Designing a minibinder for a Brevibacterium DNA-binding protein

The binder covers a surface of strands, helices and loops on a DNA-binding protein from Brevibacterium, where aromatic side chains lie among acidic ones. The binder has 69 residues and meets this surface with two helices. A prediction model, not an experiment, supplies every structure and binding outcome described here.

Target sequence: MSYFDLRFQLKQAVNDSEAMRFGEQGFFFDSSDSVPYVTVDVSGDNAADQALYEAHRKLQADGLDVERAVPNLVTASSMANRFGVSRQAAQRWSKAESFPLPIITDGTTLWYWPDVRSWVQSERGKTTFDECQYPTLDDYTLFNAALLGAGASAA

Starting binder: MKEKKKAFYEKKKAEVEKLMDIVLEILLELESSPSGEEGKKLYKAFAHAYRRLEKQKNSIEYLLKRLEK

Computed backbone of the complex, before any changes:
């Protein structure tokens, strides 16, 4: 049994009454800077990339239009919050020679969360309650390309 | 009507937070116990339940923010 928390940017926000009802179905809505998101709770024996397609199919079945799947990325501040440590502690971690390479280093530094989670657990002995499996960054790229291709074909 | 909705959402949030506290105590107990295959399965299940409750709490907070507009 594997658990997945898979986040998607939506094309439109969901109304309040629907957001409460969907929570019981494992759809959790939020927004950041007015951009609407949904996190889909998936469990089963699927590989993580197959879970992306399953989560998207569930959203489509309920009329929720997806803009893109969103990888789980963290800043030094957000990883500190997830582990319950200071931002300075997380920054010291990020300077260790074996620490995962960032995905983005221009302006804001962003790391892929599963890599950070794994490193901190093995090298510092700290954990979170996040026991989910995650797609690879390549899995997200392939999914989002397929999503874009499907939209172009339907036009 | 707005104030009645706010009270309902705040009550639901408090209920979720109480459940999160209970699940957290279970997780801490499981971390301190000798681990076996069944113990690891229980830990993963309760960790998932905790994160599901956390997402539920965050969704309620999102709805509370939308009401204040």

Each round makes substitutions in the binder and compares the variant with the reference, the leading design at that point and initially the starting binder.

1. What do K44F and A47R do in helix 2? The predicted effect is negative. Originally K44 lies against target E131 and A47 against target F129. The variant cannot be placed reliably, so its contacts are unknown. Losing a positive charge near E131, or crowding F129 with arginine, could be responsible.

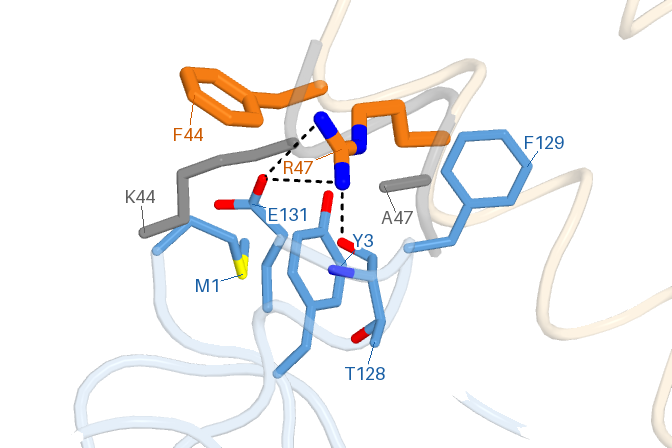
A47R and K44F near target Y3, F129 and E131, with old side chains gray, new ones orange and target residues blue. In every panel, a dashed line is a polar contact in that particular model; only those that persist from model to model count as bonds in the text.

2. How do Q56L and L63K fare in the same helix? Predicted binding is weaker. In the reference, Q56 rests on target F28, and L63 on target D16 and M20. Lysine may be a poor neighbor for methionine, but the variant's position is too uncertain to tell.

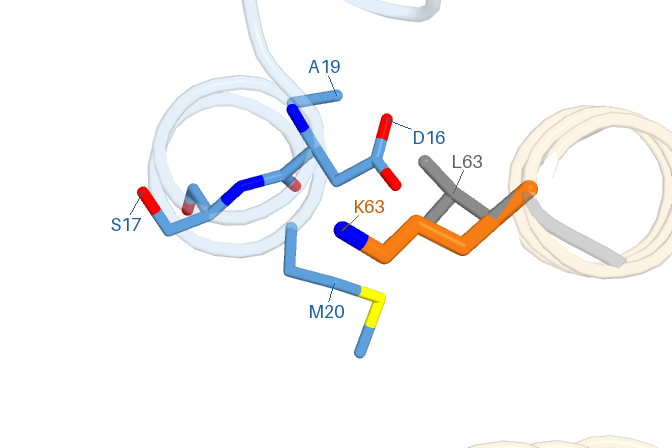
L63K near target D16, A19 and M20, with the variant overlaid on the earlier design's pose.

3. What follows from K44R with A45V? The pair is predicted to be tolerated, with no real change, and the reference stays. Arginine keeps both lysine's charge and its contact with target E131. Valine, like alanine, only grazes target Y3.

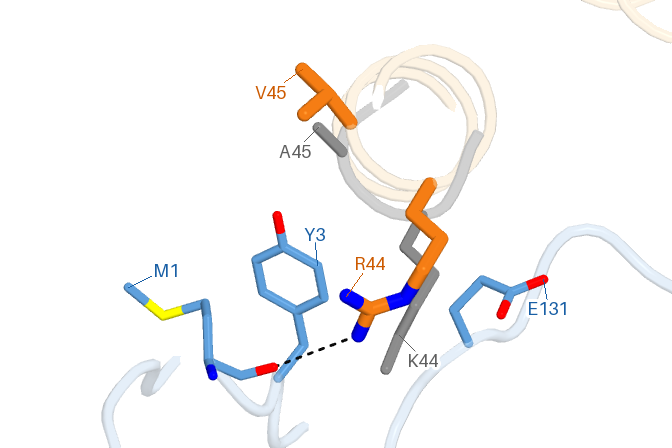
K44R and A45V beside target M1, Y3 and E131.

4. How does the binder respond to R51M and R66H? They are predicted to be harmless but bring no gain, so neither is kept. M51 gives up salt bridges to target D5 and D130 yet still leans on target F129 and D130. H66 loses arginine's salt bridge to target D16 and hydrogen bond to the target's V14 backbone. These polar links appear dispensable here, perhaps because water competes for them.

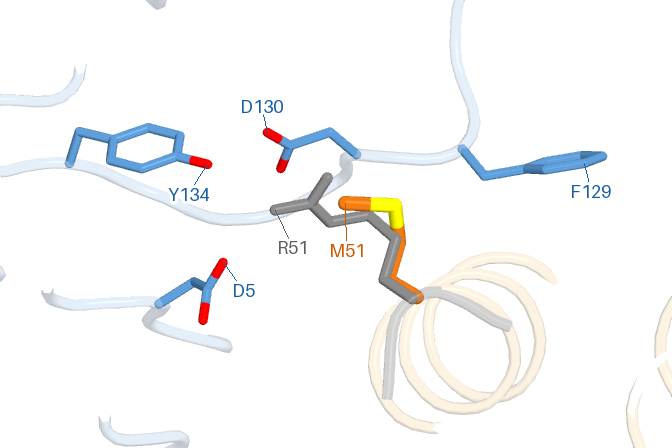
R51M among target D5, F129, D130 and Y134.

5. What happens with A45K and S59T? The variant outperforms the reference by a wide margin in silico and replaces it. Threonine keeps serine's hydrogen bond to the target's F29 backbone and also nestles against that residue, plausibly through its extra methyl group. K45 only skims target Y3, although its charge may suit the acidic surroundings. Either substitution could contribute.

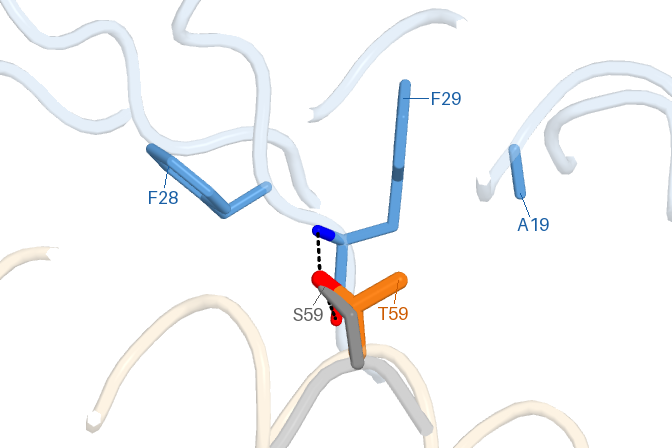
S59T beside target A19, F28 and F29.

6. Where do K55R and Q56F leave the design? Predicted binding is weaker. R55 preserves the salt bridge to target D5 and the contacts with target F28 and T39. F56 spreads beyond target F28 to M20, G23 and E24, while binder K44 loses target M1 and Y3, and binder T59 fits less closely against F29. The larger ring may shift the helix.

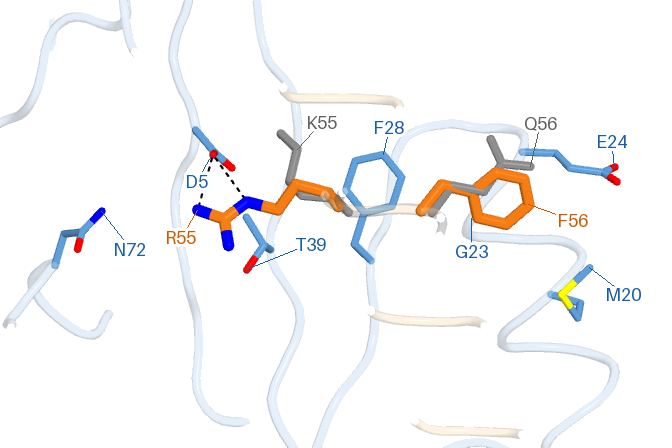
K55R and Q56F with target D5, M20, G23, E24, F28 and T39.

7. What is the effect of K44M, H48I and T59N? It is predicted to be strongly damaging. M44 loses lysine's hydrogen bond to the target's M1 backbone, and I48 cannot replace histidine's to target D41. N59 adds one to the target's A19 backbone, but binder A47 and R51 come away from target F129. The added bond evidently fails to offset the losses.

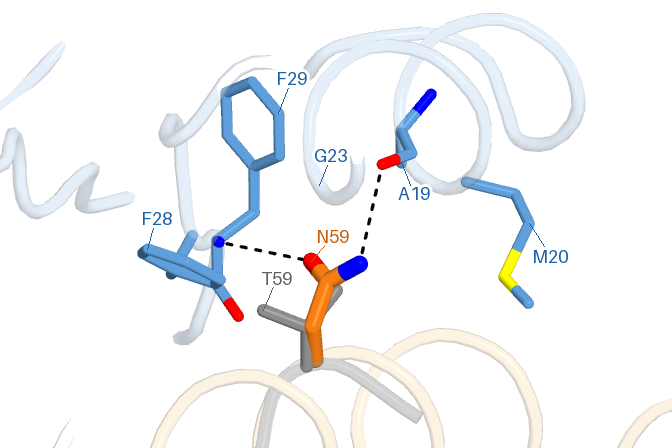
T59N near target A19, M20, F28 and F29.

8. How does the combination of H48A, Q56F and R66K perform? It underperforms badly in silico. A48 still touches target Y3 but cannot bond to target D41. F56 again reaches target M20, G23 and E24, and K66 keeps the salt bridge to target D16 while losing V14. As in round 7, removing H48 coincides with binder A47 and R51 leaving target F129, hinting that histidine helps seat the helix.

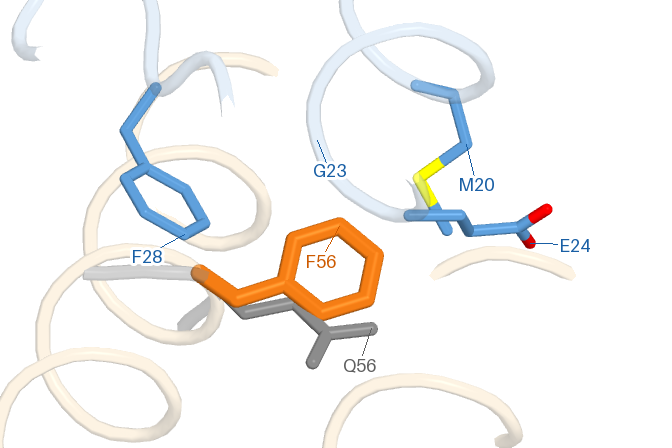
Q56F with target M20, G23, E24 and F28.

9. What comes of L24A in helix 1, with K44D and T59S in helix 2? The predicted effect is strongly negative. A24 scarcely reaches target F129, which leucine covered. D44 puts a negative charge beside target E131, where repulsion is likely. S59 retains the hydrogen bond to the target's F29 backbone but loses the snug fit. Any of these could matter.

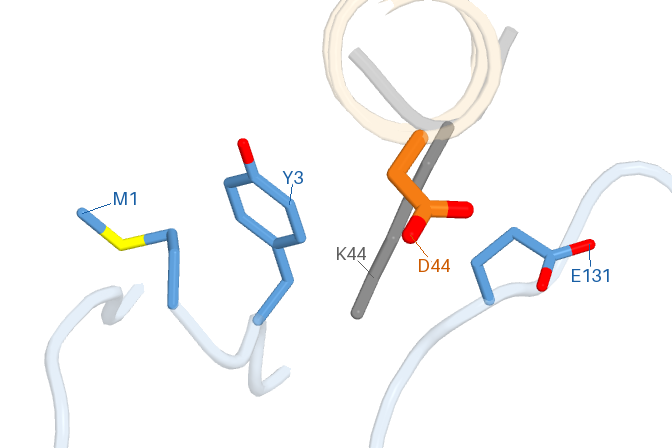
K44D near target M1, Y3 and E131.

10. What do K45I, H48L and R52L bring? Predicted binding is much weaker. The leucines keep their predecessors' contacts, L48 with target Y3 and L52 with target F28. However, both polar links to target D41 vanish, as does R52's hydrogen bond to the target backbone, and I45 makes no lasting contact. Leaving an aspartate beside nonpolar groups probably carries a cost.

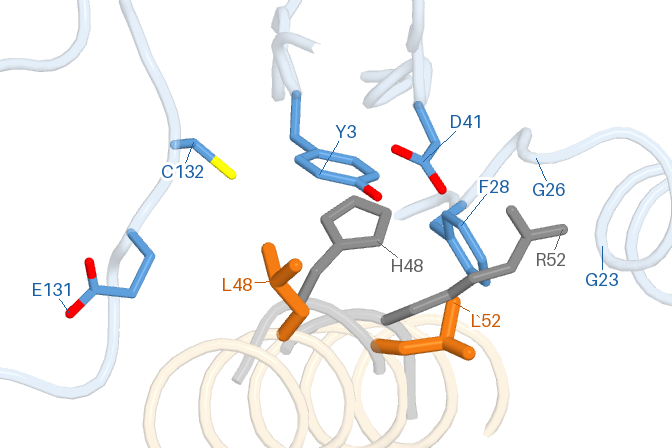
R52L and H48L around target Y3, G23, F28 and D41.

11. How do K12M in helix 1 and T59I in helix 2 turn out? They are predicted to be very harmful. M12 touches target M20 as lysine did. I59 meets target A19 and F28 but has no hydroxyl to bond with the target's F29 backbone, and binder Q56 and Y62 slip off F28 and F29 respectively. This points toward position 59, without isolating it.

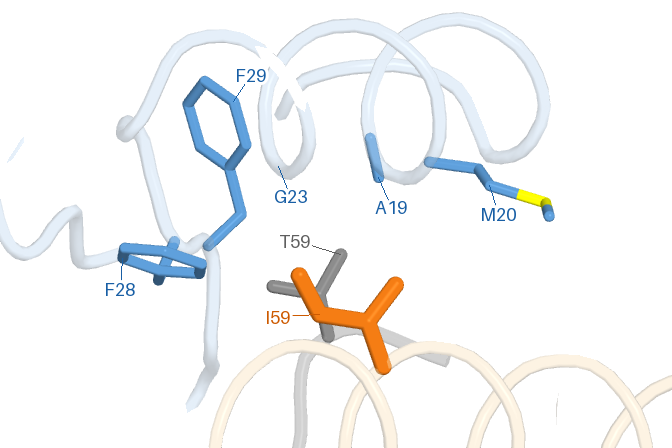
T59I beside target A19, F28 and F29.

12. What results from K45I, Y50N and Y62E? The variant underperforms heavily in silico. I45 stays marginal to target Y3, and the shorter N50 hardly reaches target F129, which tyrosine lay against. E62 gains a hydrogen bond to target S31 but abandons F29 and brings an acid next to D30. Both tyrosines may supply aromatic contact that smaller polar groups cannot.

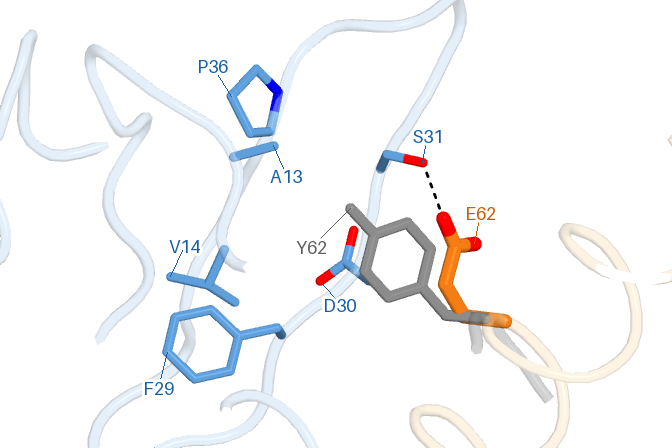
Y62E near target F29, D30 and S31.

13. How does the design take I60R and L63H? The predicted effect is sharply negative. R60 loses isoleucine's contact with target M20, while H63 keeps leucine's neighbors and adds a hydrogen bond to target D16. Further away, binder L24 and L27 leave target F129, and binder E15 approaches the like-charged target E24. Polar groups near M20 may unsettle the whole fit.

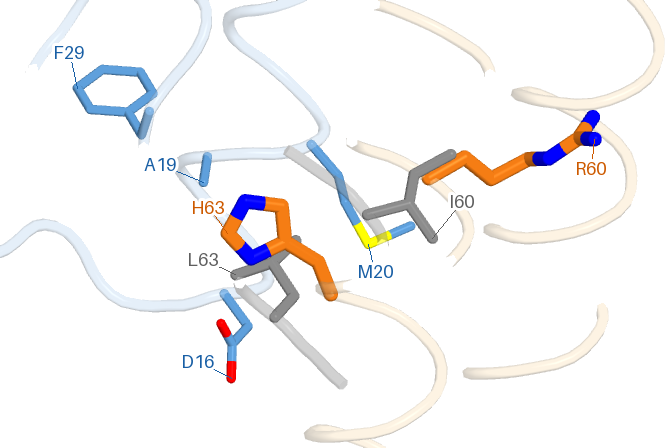
L63H and I60R with target D16, A19, M20 and F29.

14. What about Y62W and R66G, near the end of helix 2? Predicted binding is weaker. Tryptophan keeps tyrosine's contacts with target F29, D30 and S31 and adds a hydrogen bond to S31. Glycine gives up target V14 and D16, but so did H66 in round 4 without penalty. Glycine's tendency to loosen helices, or tryptophan's bulk, may explain the difference.

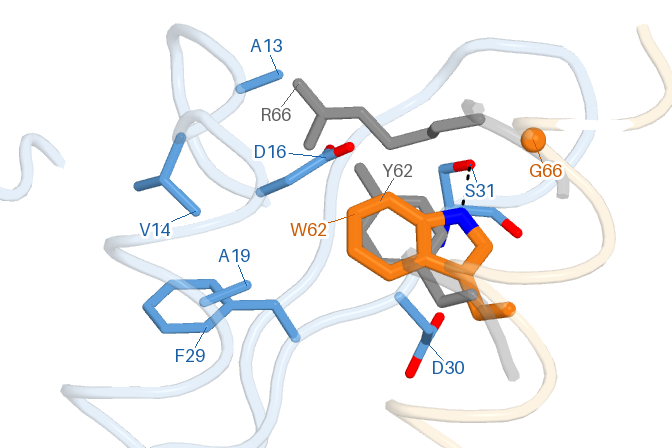
Y62W and R66G near target V14, D16, F29, D30 and S31.

15. What do K45D, R51K and N58D change? They are predicted to be highly damaging. K51 keeps the salt bridges to target D5 and D130, trading F129 for C132 and Y134. D45 forms a hydrogen bond to target Y3, and D58 loses asparagine's faint touch on target F29. These contacts do little to explain the drop; adding acids against an acidic surface is a plausible cause.

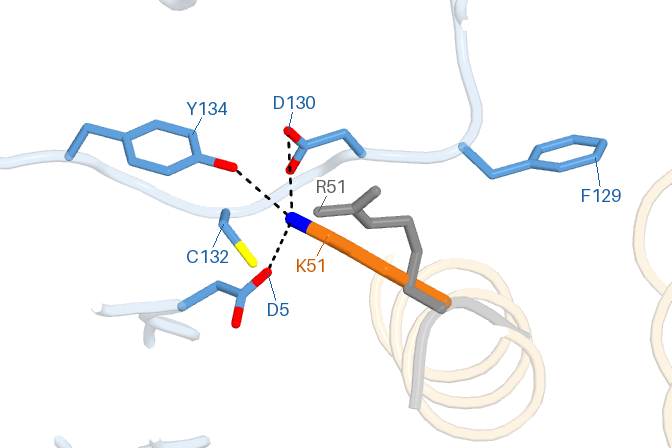
R51K among target D5, F129, D130, C132 and Y134.

16. How do E31Q in helix 1 and R52P and Y62V in helix 2 fare? Predicted binding is far weaker. P52 still touches target F28 but loses the salt bridge to D41 and the bond to the target backbone, and binder H48 also loses its bond to D41. Proline probably distorts the helix. V62 no longer holds target F29, D30 or S31, while Q31 forfeits only a glancing contact with target F129.

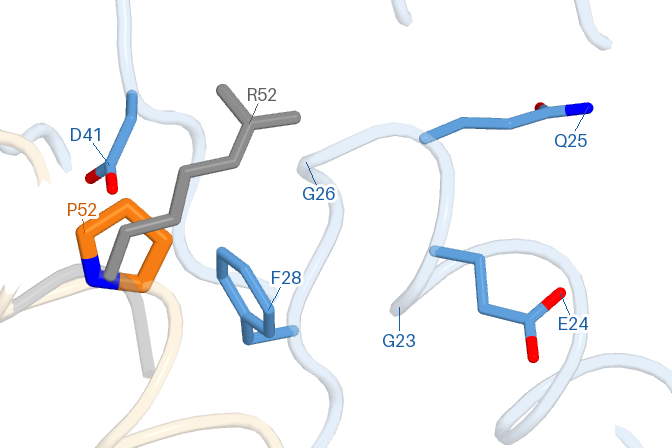
R52P near target G23, E24, F28 and D41.

17. What is the result of K12Q, K55R and N58Q? The set is predicted to be advantageous and becomes the reference. Q12 stays on target M20, and R55 keeps the salt bridge to target D5. The longer Q58 reaches target D30 with a new hydrogen bond, and binder Y9 and Y43 pick up target M20 and E131. These gains may outweigh looser contact with target F129, F29 and V14. K55R also featured in round 6, so its own contribution is unclear.

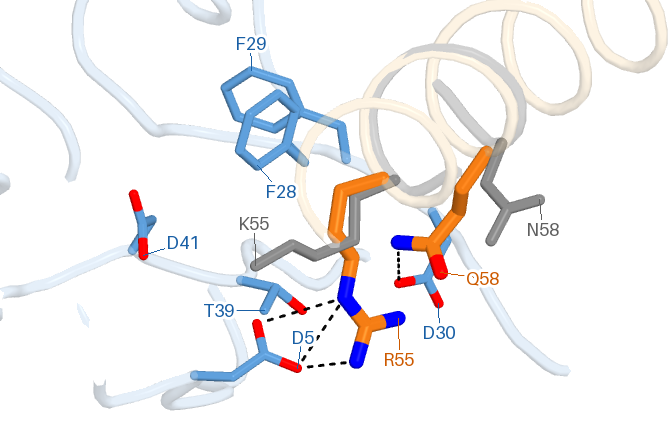
K55R and N58Q with target D5, F28, F29, D30 and T39.

18. What happens with Y9A in helix 1 and Y43I in helix 2? The predicted effect is strongly negative. A9 cannot reach target M20, which binder Q12 also leaves. I43 only brushes target E131 and F129, and binder Y50 loses F129, although binder L28 and E31 move against it. The tyrosines may help brace both ends of the interface.

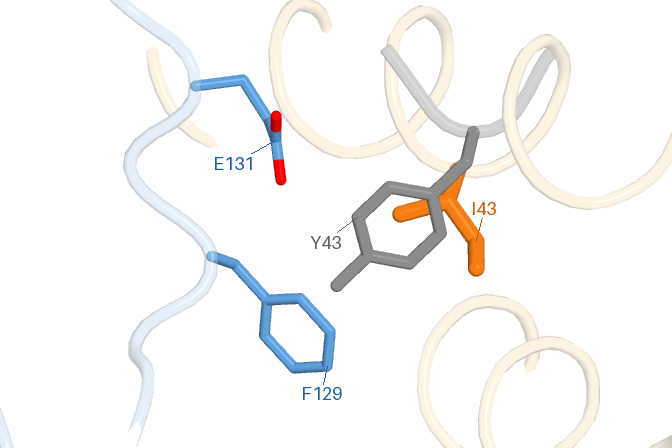
Y43I beside target F129 and E131.

19. How do K45M and R55S compare with the reference? They underperform in silico. M45 remains peripheral to target Y3. S55 still touches target F28 but loses T39 and the salt bridge to D5, suggesting that length and charge are useful here. The substitutions also remove positive charge from a helix facing many acids.

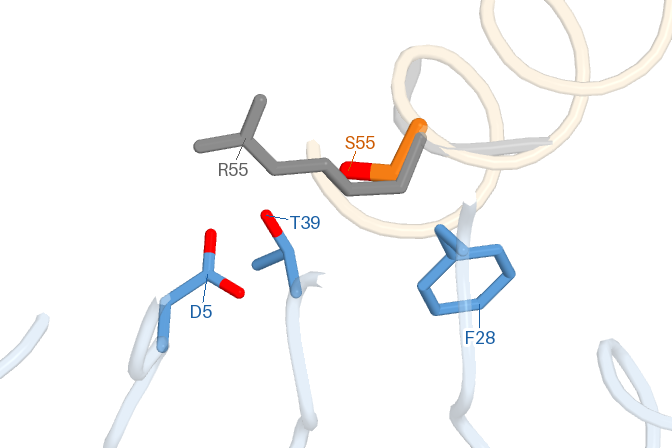
R55S near target D5, F28 and T39.

The best design is the reference from round 17, carrying K12Q, A45K, K55R, N58Q and S59T. It far outperforms the starting binder in silico, and its interface is predicted with confidence.

Final binder: MKEKKKAFYEKQKAEVEKLMDIVLEILLELESSPSGEEGKKLYKKFAHAYRRLERQKQTIEYLLKRLEK

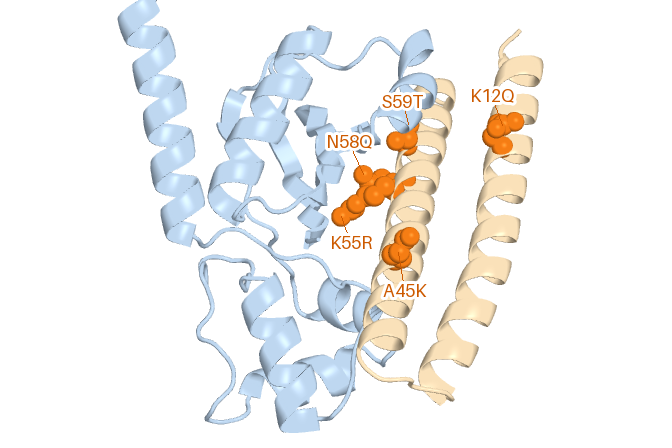
The final complex, with the target pale blue, the binder pale orange and side chains that differ from the start as orange spheres.

Because the substitutions come in groups, preferences at single positions remain inferences. The predictions favor nonpolar or aromatic cover for the target's hydrophobic side chains: binder L24, L27, A47 and Y50 around F129, binder Y9, I60 and L63 around M20, and binder Y62 at F29. Position 59 appears to need a small side chain that can hydrogen bond to the target's F29 backbone, preferably threonine.

For the target's acids, the predictions favor basic or hydrogen-bonding partners on the binder: H48 and R52 at D41, a long basic residue at 55 for D5, Q58 at D30, and Y43 plus lysine or arginine at 44 for E131. Lysine at 45 is favored despite little direct contact, while the salt bridges of binder R51 and R66 look less essential.

The predictions argue against acids at binder positions 44, 45, 58 and 62, polar replacements at 60 and 63, phenylalanine at 56, smaller substitutes for the interface tyrosines, and proline or glycine in helix 2.